Engineer: The target is a flavin reductase from Hyphomicrobiales: MGEMQSAAGFQTAMNDGAAMVDKFKYREAMSKLGAAVSVVTSNGEAGLCGATVSAVCSVTDTPATLLVCVNQSSRSNSVIKANRVLCVNVLAGLNRTVADLFAGSTGVPSDERFSHVSHSILKTGAPVLDEAIVSFDCELDQVIEFGTHSIFLARVVDIRGNNAEECLVYFGRQYISVGALPE
The starting design is a 69-residue minibinder: DDDLGDDNDEARYFLAAPQRLISRYQRALEAIRNGGGDDEEIEQAWKQFIEALKALAREFNEFRERQRQ

The predicted pose of the binder on its target:
């Protein structure tokens, strides 16, 4: 799926209508590319927020830096931008309800979601979800607007790990657990 | 609030081209470390990475804007 290389490459692919892949077929295929599930959280002058995400990657360890993509239409997008801090909480396999909660699937209003999960803080004040496998506590460095999403580049200033035995993965539009406890 | 299904598919698509820039940046940092480089060289590599990422984003956003018209 590395079909597009640059803006010129995007233009060429779009001009060849017969070679374009149907967007529903593409979405179905992408659902088979399994992804670890995280909740990005923040708190500060703009208040509390959290959003379930899967687009997280390491940038460098010098200094420790990650990125996370958050939809521009999400309330959490504007809150994180204003607070300038965030925590990336990688979810454990036993806690798919946390993923649903912060994806907005449970009907719980966004301002009530944190009352349903055990959380603490490390250095930035961003909520650290106690049930996460690992949490990356971060200061926001750069925001790059990219299509429908913002890429948040963030310096990791603290990390908390847990001895969780499995992680939560999104695959085939379902949550599955991967690790020492087979499904 | 975010729908992880469609949002996951779209976000992963957007990361493909940035991932190449990330890889190039990581290699530049390794070369600086191996050559005994200083904090100024590290900062310059970061700035170059950020400028490249911004340029990629502008090209991508301009392409998408033309397709909507």
């Amino acid at each position: 799926m590395g079909e597009m290389q640059s803006a010129a490459g995007f233009q060429t692919a779009m001009n060849d209508g017969a070679a374009m892949v149907d967007k529903f077929k593409y979405r179905e295929a992408m659902s088979k590319l399994g992804a670890a599930v995280s909740v990005v959280t923040s708190n500060g002058e703009a208040g509390l927020c959290g959003a379930t995400v899967s687009a997280v990657c390491s940038v460098t360890d010098t200094p420790a830096t990650l990125l996370v993509c958050v939809n521009q239409s999400s309330r959490s997008n504007s809150v994180i931008k204003a607070n300038r801090v965030l925590c990336v909480n990688v979810l454990a396999g036993l806690n798919r309800t946390v993923a649903d909660l912060f994806a907005g699937s449970t009907g719980v209003p966004s301002d009530e979601r944190f009352s349903h999960v055990s959380h603490s803080i490390l250095k930035t004040g961003a909520p650290v979800l106690d049930e996460a496998i690992v949490s990356f506590d971060c200061e926001l460095d750069q925001v790059i607007e990219f299509g429908t999403h913002s890429i948040f580049l963030a310096r990791v200033v603290d990390i908390r790990g847990n001895n969780a035995e499995e992680c939560l993965v999104y695959f085939g539009r379902q949550y599955i657990s991967v690790g020492a406890l087979p499904e | 609030d975010d729908d992880l299904g469609d949002d996951n598919d779209e976000a992963r698509y957007f990361l493909a081209a940035p991932q190449r820039l990330i890889s190039r940046y990581q290699r530049a940092l390794e070369a600086i470390r191996n050559g005994g480089g200083d904090d100024e060289e590290i900062e310059q590599a970061w700035k170059q990475f950020i400028e490249a990422l911004k340029a990629l984003a502008r090209e991508f956003n301009e392409f998408r804007e033309r397709q909507r018209q």
Where does it sit?

Analyst: Its opening loop and two helices span a surface running from target Tyr170 and Ser54, past Phe146, to Val59 and Thr65. Every structure and binding outcome here is computed, not measured.

Engineer: What does I22V/L56W/F60V do to binding?

Analyst: It impairs predicted binding. Binder Phe60 lies against target Phe10, Phe146 and Gly147, whereas valine only grazes Gly147. Binder Trp56 keeps leucine's contact with target Phe146, and Val22 meets target Val59, but these apparently cannot replace the lost ring.

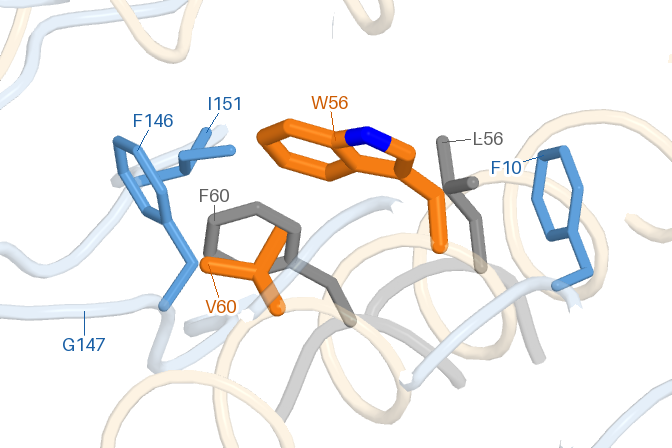
L56W/F60V near target Phe10, Phe146 and Gly147, with old side chains gray, new ones orange and target residues blue. The close-ups each come from a single predicted structure, whose polar contacts are dashed; the text goes by what most predictions agree on, which may be fewer bonds.

Engineer: Would E10R/I42G/F60Q help or hurt?

Analyst: Hurt, by prediction. Binder Glu10 hydrogen-bonds to target Thr148; arginine instead brings positive charge near target Arg27. Binder Gln60 retains only target Phe146, and glycine at 42 may loosen the helix.

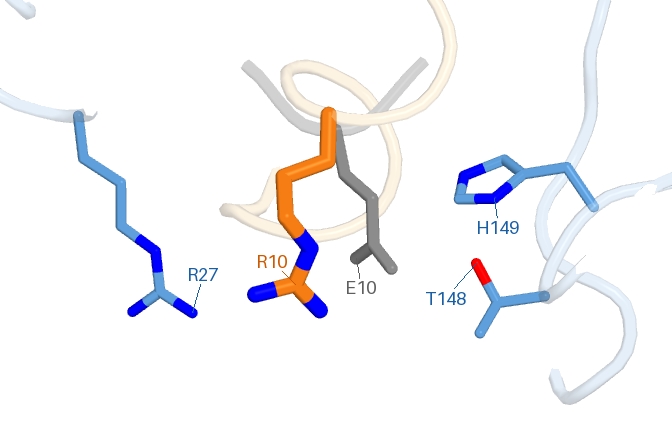
E10R near target Arg27 and Thr148.

Engineer: Is Y13M tolerated without loss of affinity?

Analyst: Yes, and predicted affinity even improves, making this the incumbent. Both side chains touch target Tyr26, so that contact doesn't explain it. Flexible methionine may let the interface settle: binder Arg12 gains target Ala35, and binder Leu15 gains target Cys57.

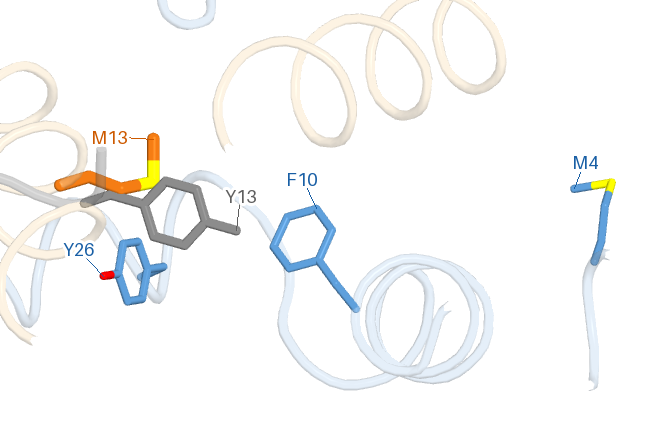
Y13M near target Tyr26.

Engineer: Would R12M/L15W/E59F make the binder better?

Analyst: Probably not; it looks worse. Binder Met12 loses arginine's hydrogen bonds to the backbone of target Met30 and Leu33. Binder Trp15 gives up target Ala55, Val56 and Cys57 while reaching Cys69, and its bulk may explain why the pose shifts. Binder Phe59 makes little contact.

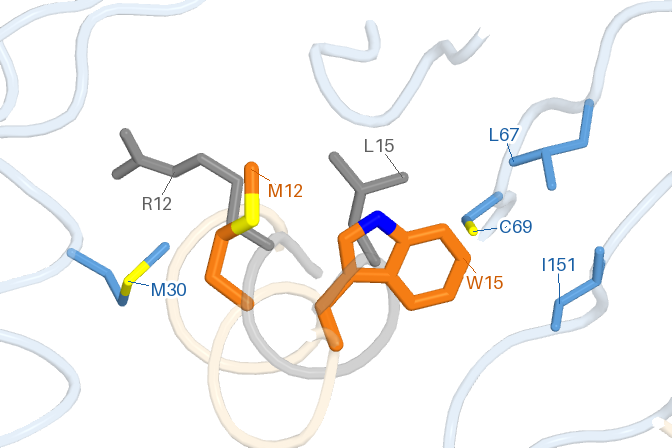
L15W/R12M near target Met30, Leu67 and Cys69, with the old binder overlaid on the new pose.

Engineer: Does binding get worse or better with A11M/M13D/L53F?

Analyst: Worse, the prediction says. Yet binder Met11 adds target Cys69, and binder Phe53 extends from target Ile144 to Phe146, Ile151 and Leu153. Placing charged binder Asp13 against target Tyr26 may outweigh this, though its effect isn't isolated.

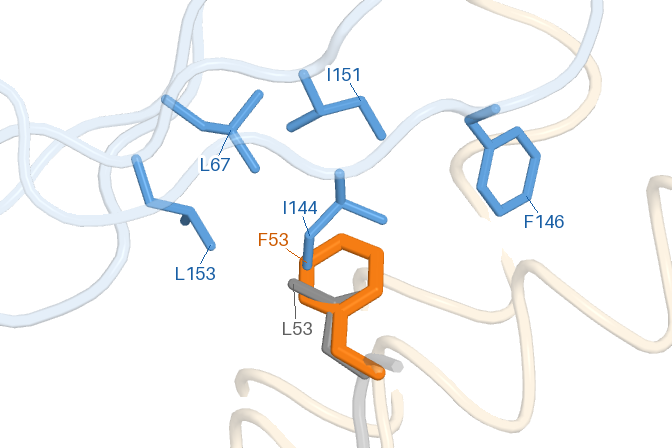
L53F near target Ile144, Phe146, Ile151 and Leu153.

Engineer: N8E/R12H/L15V: good idea or bad idea?

Analyst: Bad idea; modelled binding drops. Binder Glu8 loses asparagine's hydrogen bond to target Ser54, His12 loses arginine's bonds to the target backbone, and the shorter Val15 no longer reaches target Leu67. Any of these could contribute.

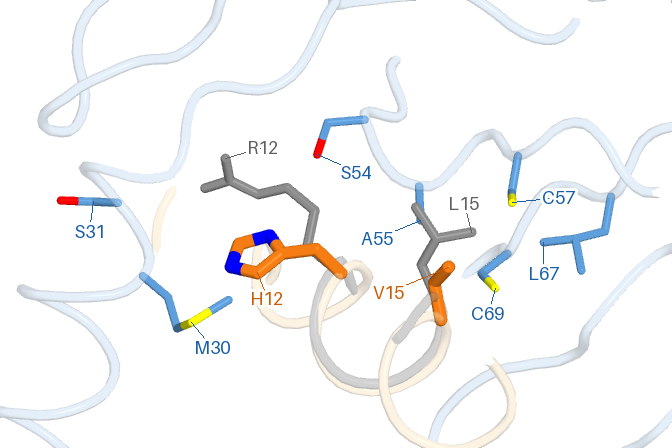
R12H/L15V near target Met30, Ser54, Ala55 and Leu67.

Engineer: Explain what I22V/L56F/R66K does to binding.

Analyst: It weakens computed binding. Binder Val22 engages target Val59 and binder Phe56 adds target Phe10, while position 66 stays free. Elsewhere binder Trp46 loses its hydrogen bond to target Asp141, a possible cost, but the local contacts don't explain the decline.

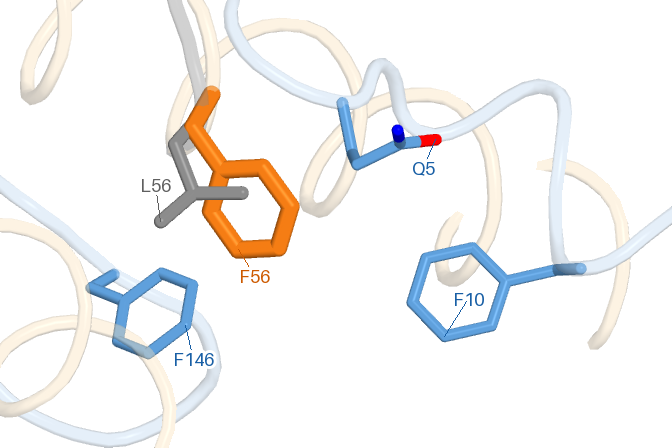
L56F near target Phe10 and Phe146.

Engineer: Would W46N help or hurt the interaction?

Analyst: Hurt, and the predicted loss is large. Binder Trp46 rests against target Thr65, Asp141 and Leu153, also hydrogen-bonding to Asp141. Asparagine merely brushes target Thr62. It can donate hydrogen bonds too, but presumably lacks the indole's reach and broad nonpolar face.

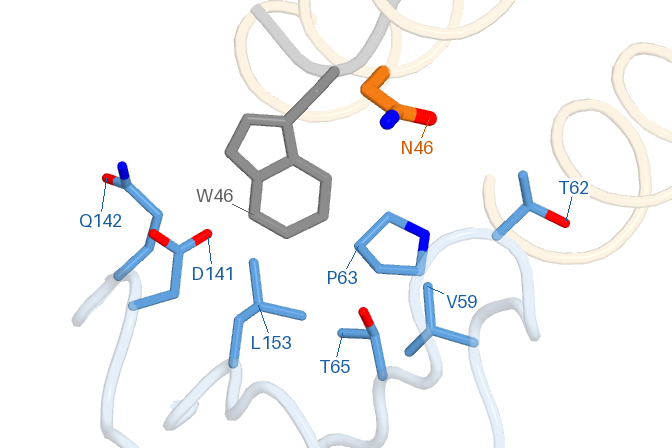
W46N near target Thr65, Asp141 and Leu153.

Engineer: Is L4F/L29N/E59A tolerated?

Analyst: No, predicted affinity falls. Binder Phe4 reaches target Thr52, Val53, Tyr170 and Tyr175, where the incumbent's leucine has no stable hold. Binder Asn29 trades packing against target Thr60 for hydrogen bonds, which may not repay the cost of shedding water. E59A removes only a marginal contact.

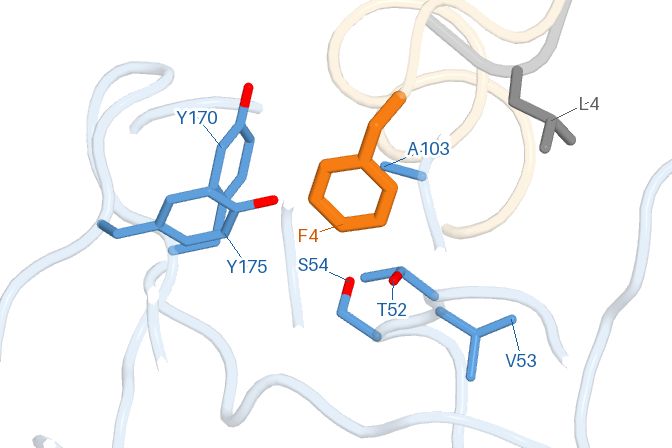
L4F near target Thr52, Tyr170 and Tyr175, with the old binder overlaid on the new pose.

Engineer: Would N8S/A11L/M13N improve the binder?

Analyst: Probably not; it looks worse. Binder Ser8 keeps the bond to target Ser54 but loses Tyr170, while binder Leu11 adds target Ala55 and Cys69. Binder Asn13 still meets target Tyr26, though a short polar group may suit that ring poorly, as with aspartate.

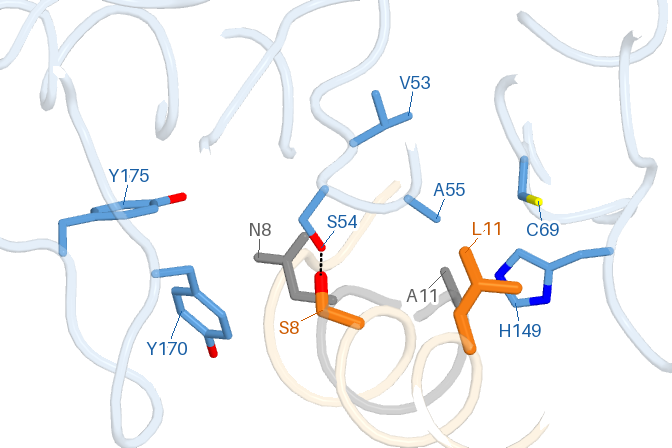
A11L/N8S near target Ser54, Cys69, His149 and Tyr170.

Engineer: Is binding worse or better with R66S?

Analyst: Most likely neither, by prediction, so the incumbent stays. Binder Arg66 has no lasting partner and serine only skims target Gln11, leaving little to gain or lose.

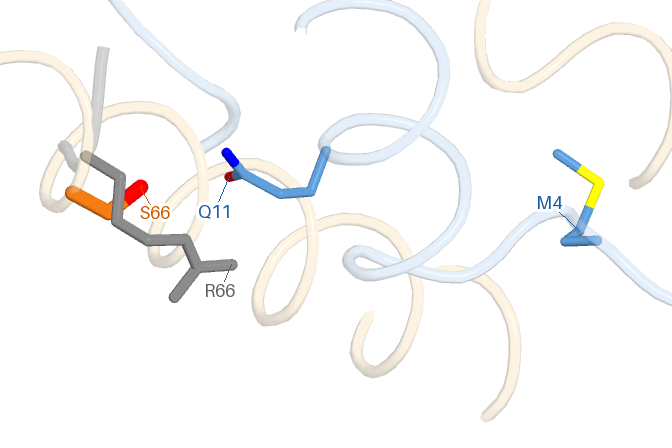
R66S near target Met4 and Gln11.

Engineer: D3G/R12H/N61D: good or bad for binding?

Analyst: Good; predicted affinity rises, and all three join the incumbent. Binder Gly3 forms a backbone-to-backbone hydrogen bond with target Ala103, perhaps through added flexibility. Binder His12 exchanges arginine's partners for hydrogen bonds to target Ser54 and contact with Ala55, while binder Asp61 gives up bonds to the target backbone. R12H also appears in the poorer N8E/R12H/L15V design, so its value may depend on its neighbours.

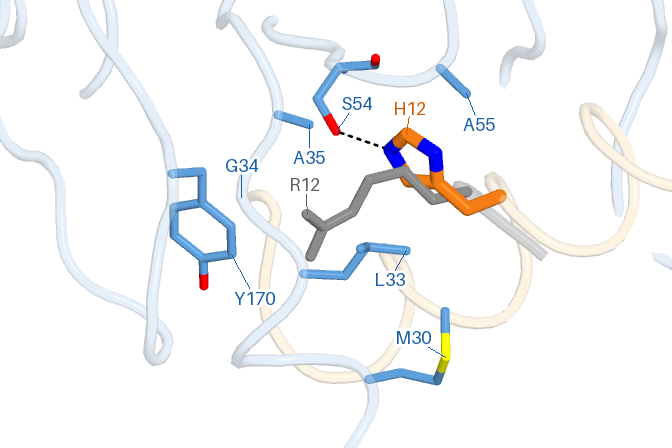
R12H near target Met30, Ser54 and Ala55.

Engineer: What does G3H/L29E/R33K do?

Analyst: It greatly impairs predicted binding. Binder His3 still bonds to target Ala103, and binder Lys33 adds a hydrogen bond to target Thr62. Binder Glu29 replaces nonpolar contact with a hydrogen bond at target Thr60. Charge there may be costly, but the contacts don't clearly explain so large a drop.

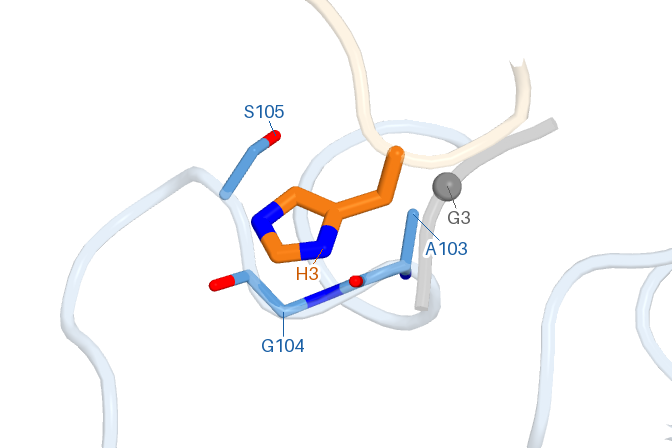
G3H near target Ala103 and Gly104.

Engineer: Would P18S/R24E/F63W help or hurt?

Analyst: Help, in the prediction, and this becomes the incumbent. Binder Trp63 keeps target Phe10 and Met14, exchanging Ala7 and Gln11 for Lys23. Binder Ser18 and Glu24 make little or no contact, though removing proline may relax the first helix. The pose shifts, and binder Leu4 gains a backbone hydrogen bond to target Tyr170. No single substitution can take the credit.

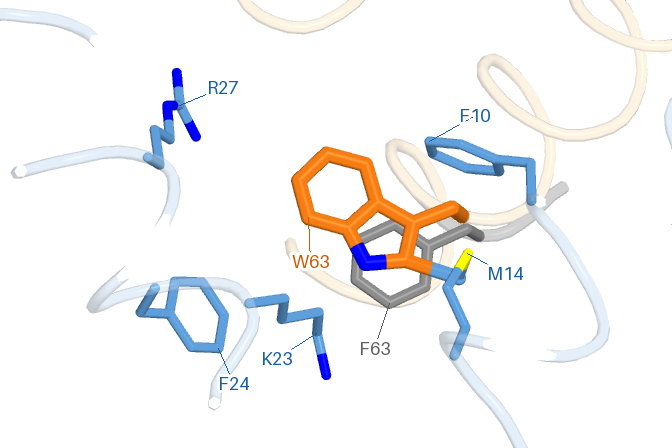
F63W near target Phe10, Met14 and Lys23, with the old binder overlaid on the new pose.

Engineer: Is N8F/Y25E/R33K tolerated without losing affinity?

Analyst: No, computed affinity declines. Binder Phe8 touches target Ser31, Ala35 and Tyr170 but sacrifices the Ser54 hydrogen bond. Binder Glu25 loses tyrosine's hold on target Val59 and Thr60, and binder Lys33 scarcely reaches target Thr62. The new packing apparently cannot compensate.

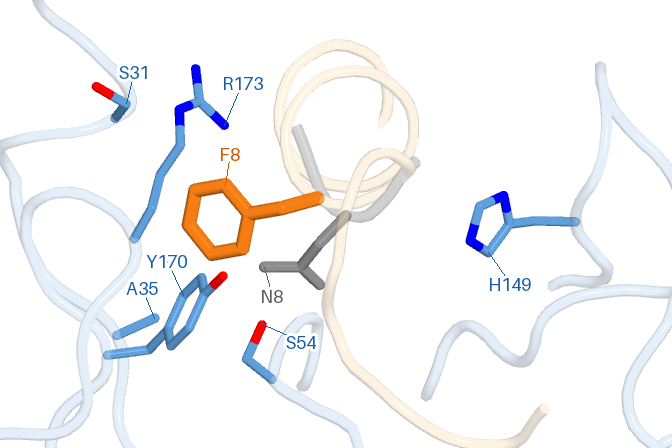
N8F near target Ser31, Ala35, Ser54 and Tyr170.

Engineer: Would D9E/A17H/Q67N make it better?

Analyst: Probably not; it looks unchanged, and the incumbent stays. Binder Glu9 preserves the salt bridge to target Arg173, adding contact with Arg27, Met30 and Ser31. Binder His17 meets target Phe10 as alanine does, and position 67 remains peripheral.

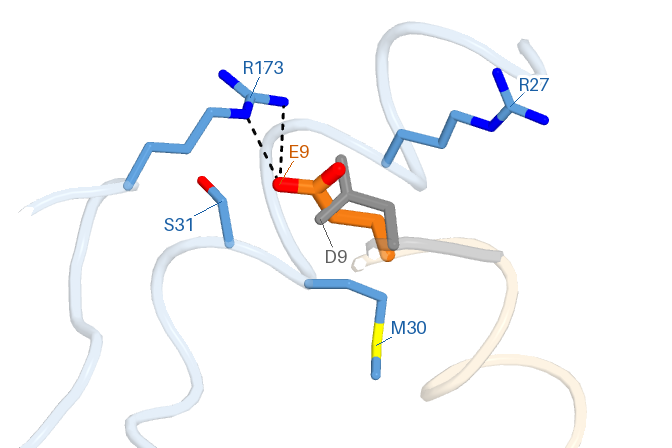
D9E near target Arg27, Met30 and Arg173.

Engineer: Does binding get worse or better with L4I/F14K/Y25N?

Analyst: Far worse, according to the prediction. Binder Leu4 now nestles among target Val37, Thr52, Val53, Ser54, Tyr170 and Tyr175; isoleucine retains only Thr52 and Tyr170. Binder Lys14 loses phenylalanine's contact with target Ile151, and binder Asn25 largely releases target Val59 and Thr60. The pose shifts, plausibly because several nonpolar anchors weaken together.

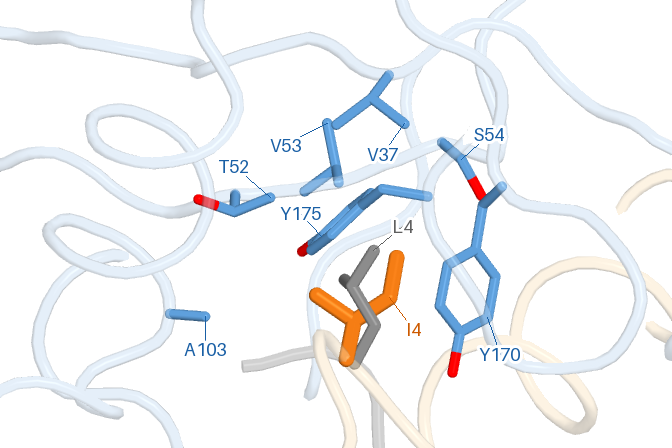
L4I near target Val37, Thr52, Tyr170 and Tyr175.

Engineer: D1G: good idea or bad idea?

Analyst: Neither, really; modelled binding holds steady. Binder Asp1 only brushes the target, and glycine's backbone hydrogen bond to target Ser73 brings no evident benefit, perhaps because the chain end is mobile. The incumbent stays.

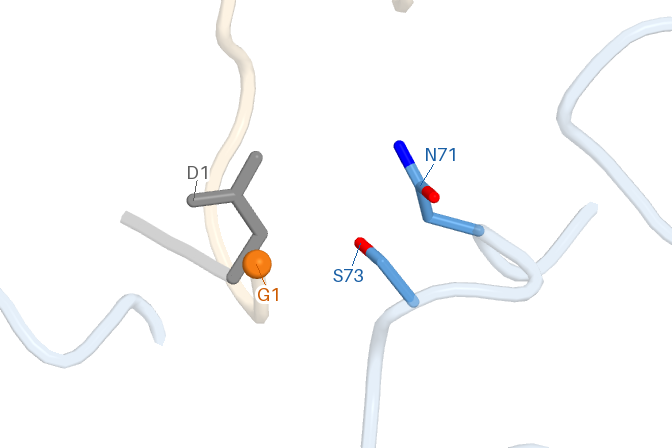
D1G near target Asn71 and Ser73.

Engineer: Which design is best overall?

Analyst: The one carrying D3G/R12H/Y13M/P18S/R24E/N61D/F63W, predicted to be far better than the start, with a confidently modelled interface: DDGLGDDNDEAHMFLAASQRLISEYQRALEAIRNGGGDDEEIEQAWKQFIEALKALAREFDEWRERQRQ

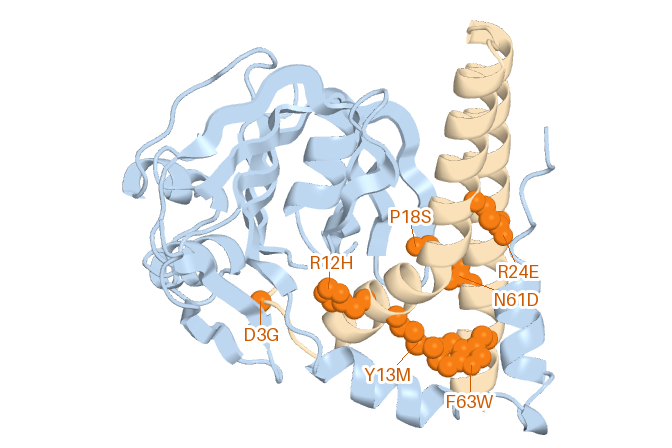
The final complex, with the target pale blue, the binder pale orange and side chains that differ from the start as orange spheres.

Engineer: What does this target want from a binder?

Analyst: The predictions favor nonpolar anchors interspersed with well-placed hydrogen bonds. Single substitutions support binder Trp46, against target Thr65, Asp141 and Leu153, and methionine over tyrosine at binder position 13.

Grouped substitutions give weaker evidence for the rest. They favor binder Leu4 by target Tyr170 and Tyr175, Leu15 by target Leu67, and Tyr25 and Leu29 by target Thr60. Aromatic rings suit binder positions 14 and 60 around target Phe146, and 63 beside target Phe10. For polar contacts, they favor binder Asn8 and His12 at target Ser54, an acid at 9 facing target Arg173, Glu10 at target Thr148, and Gly3 beside the backbone of target Ala103.

They argue against shrinking the binder's anchors or making them polar, against short polar residues at 13, and against positive charge near target Arg27. Extra contacts alone do not assure better predicted binding.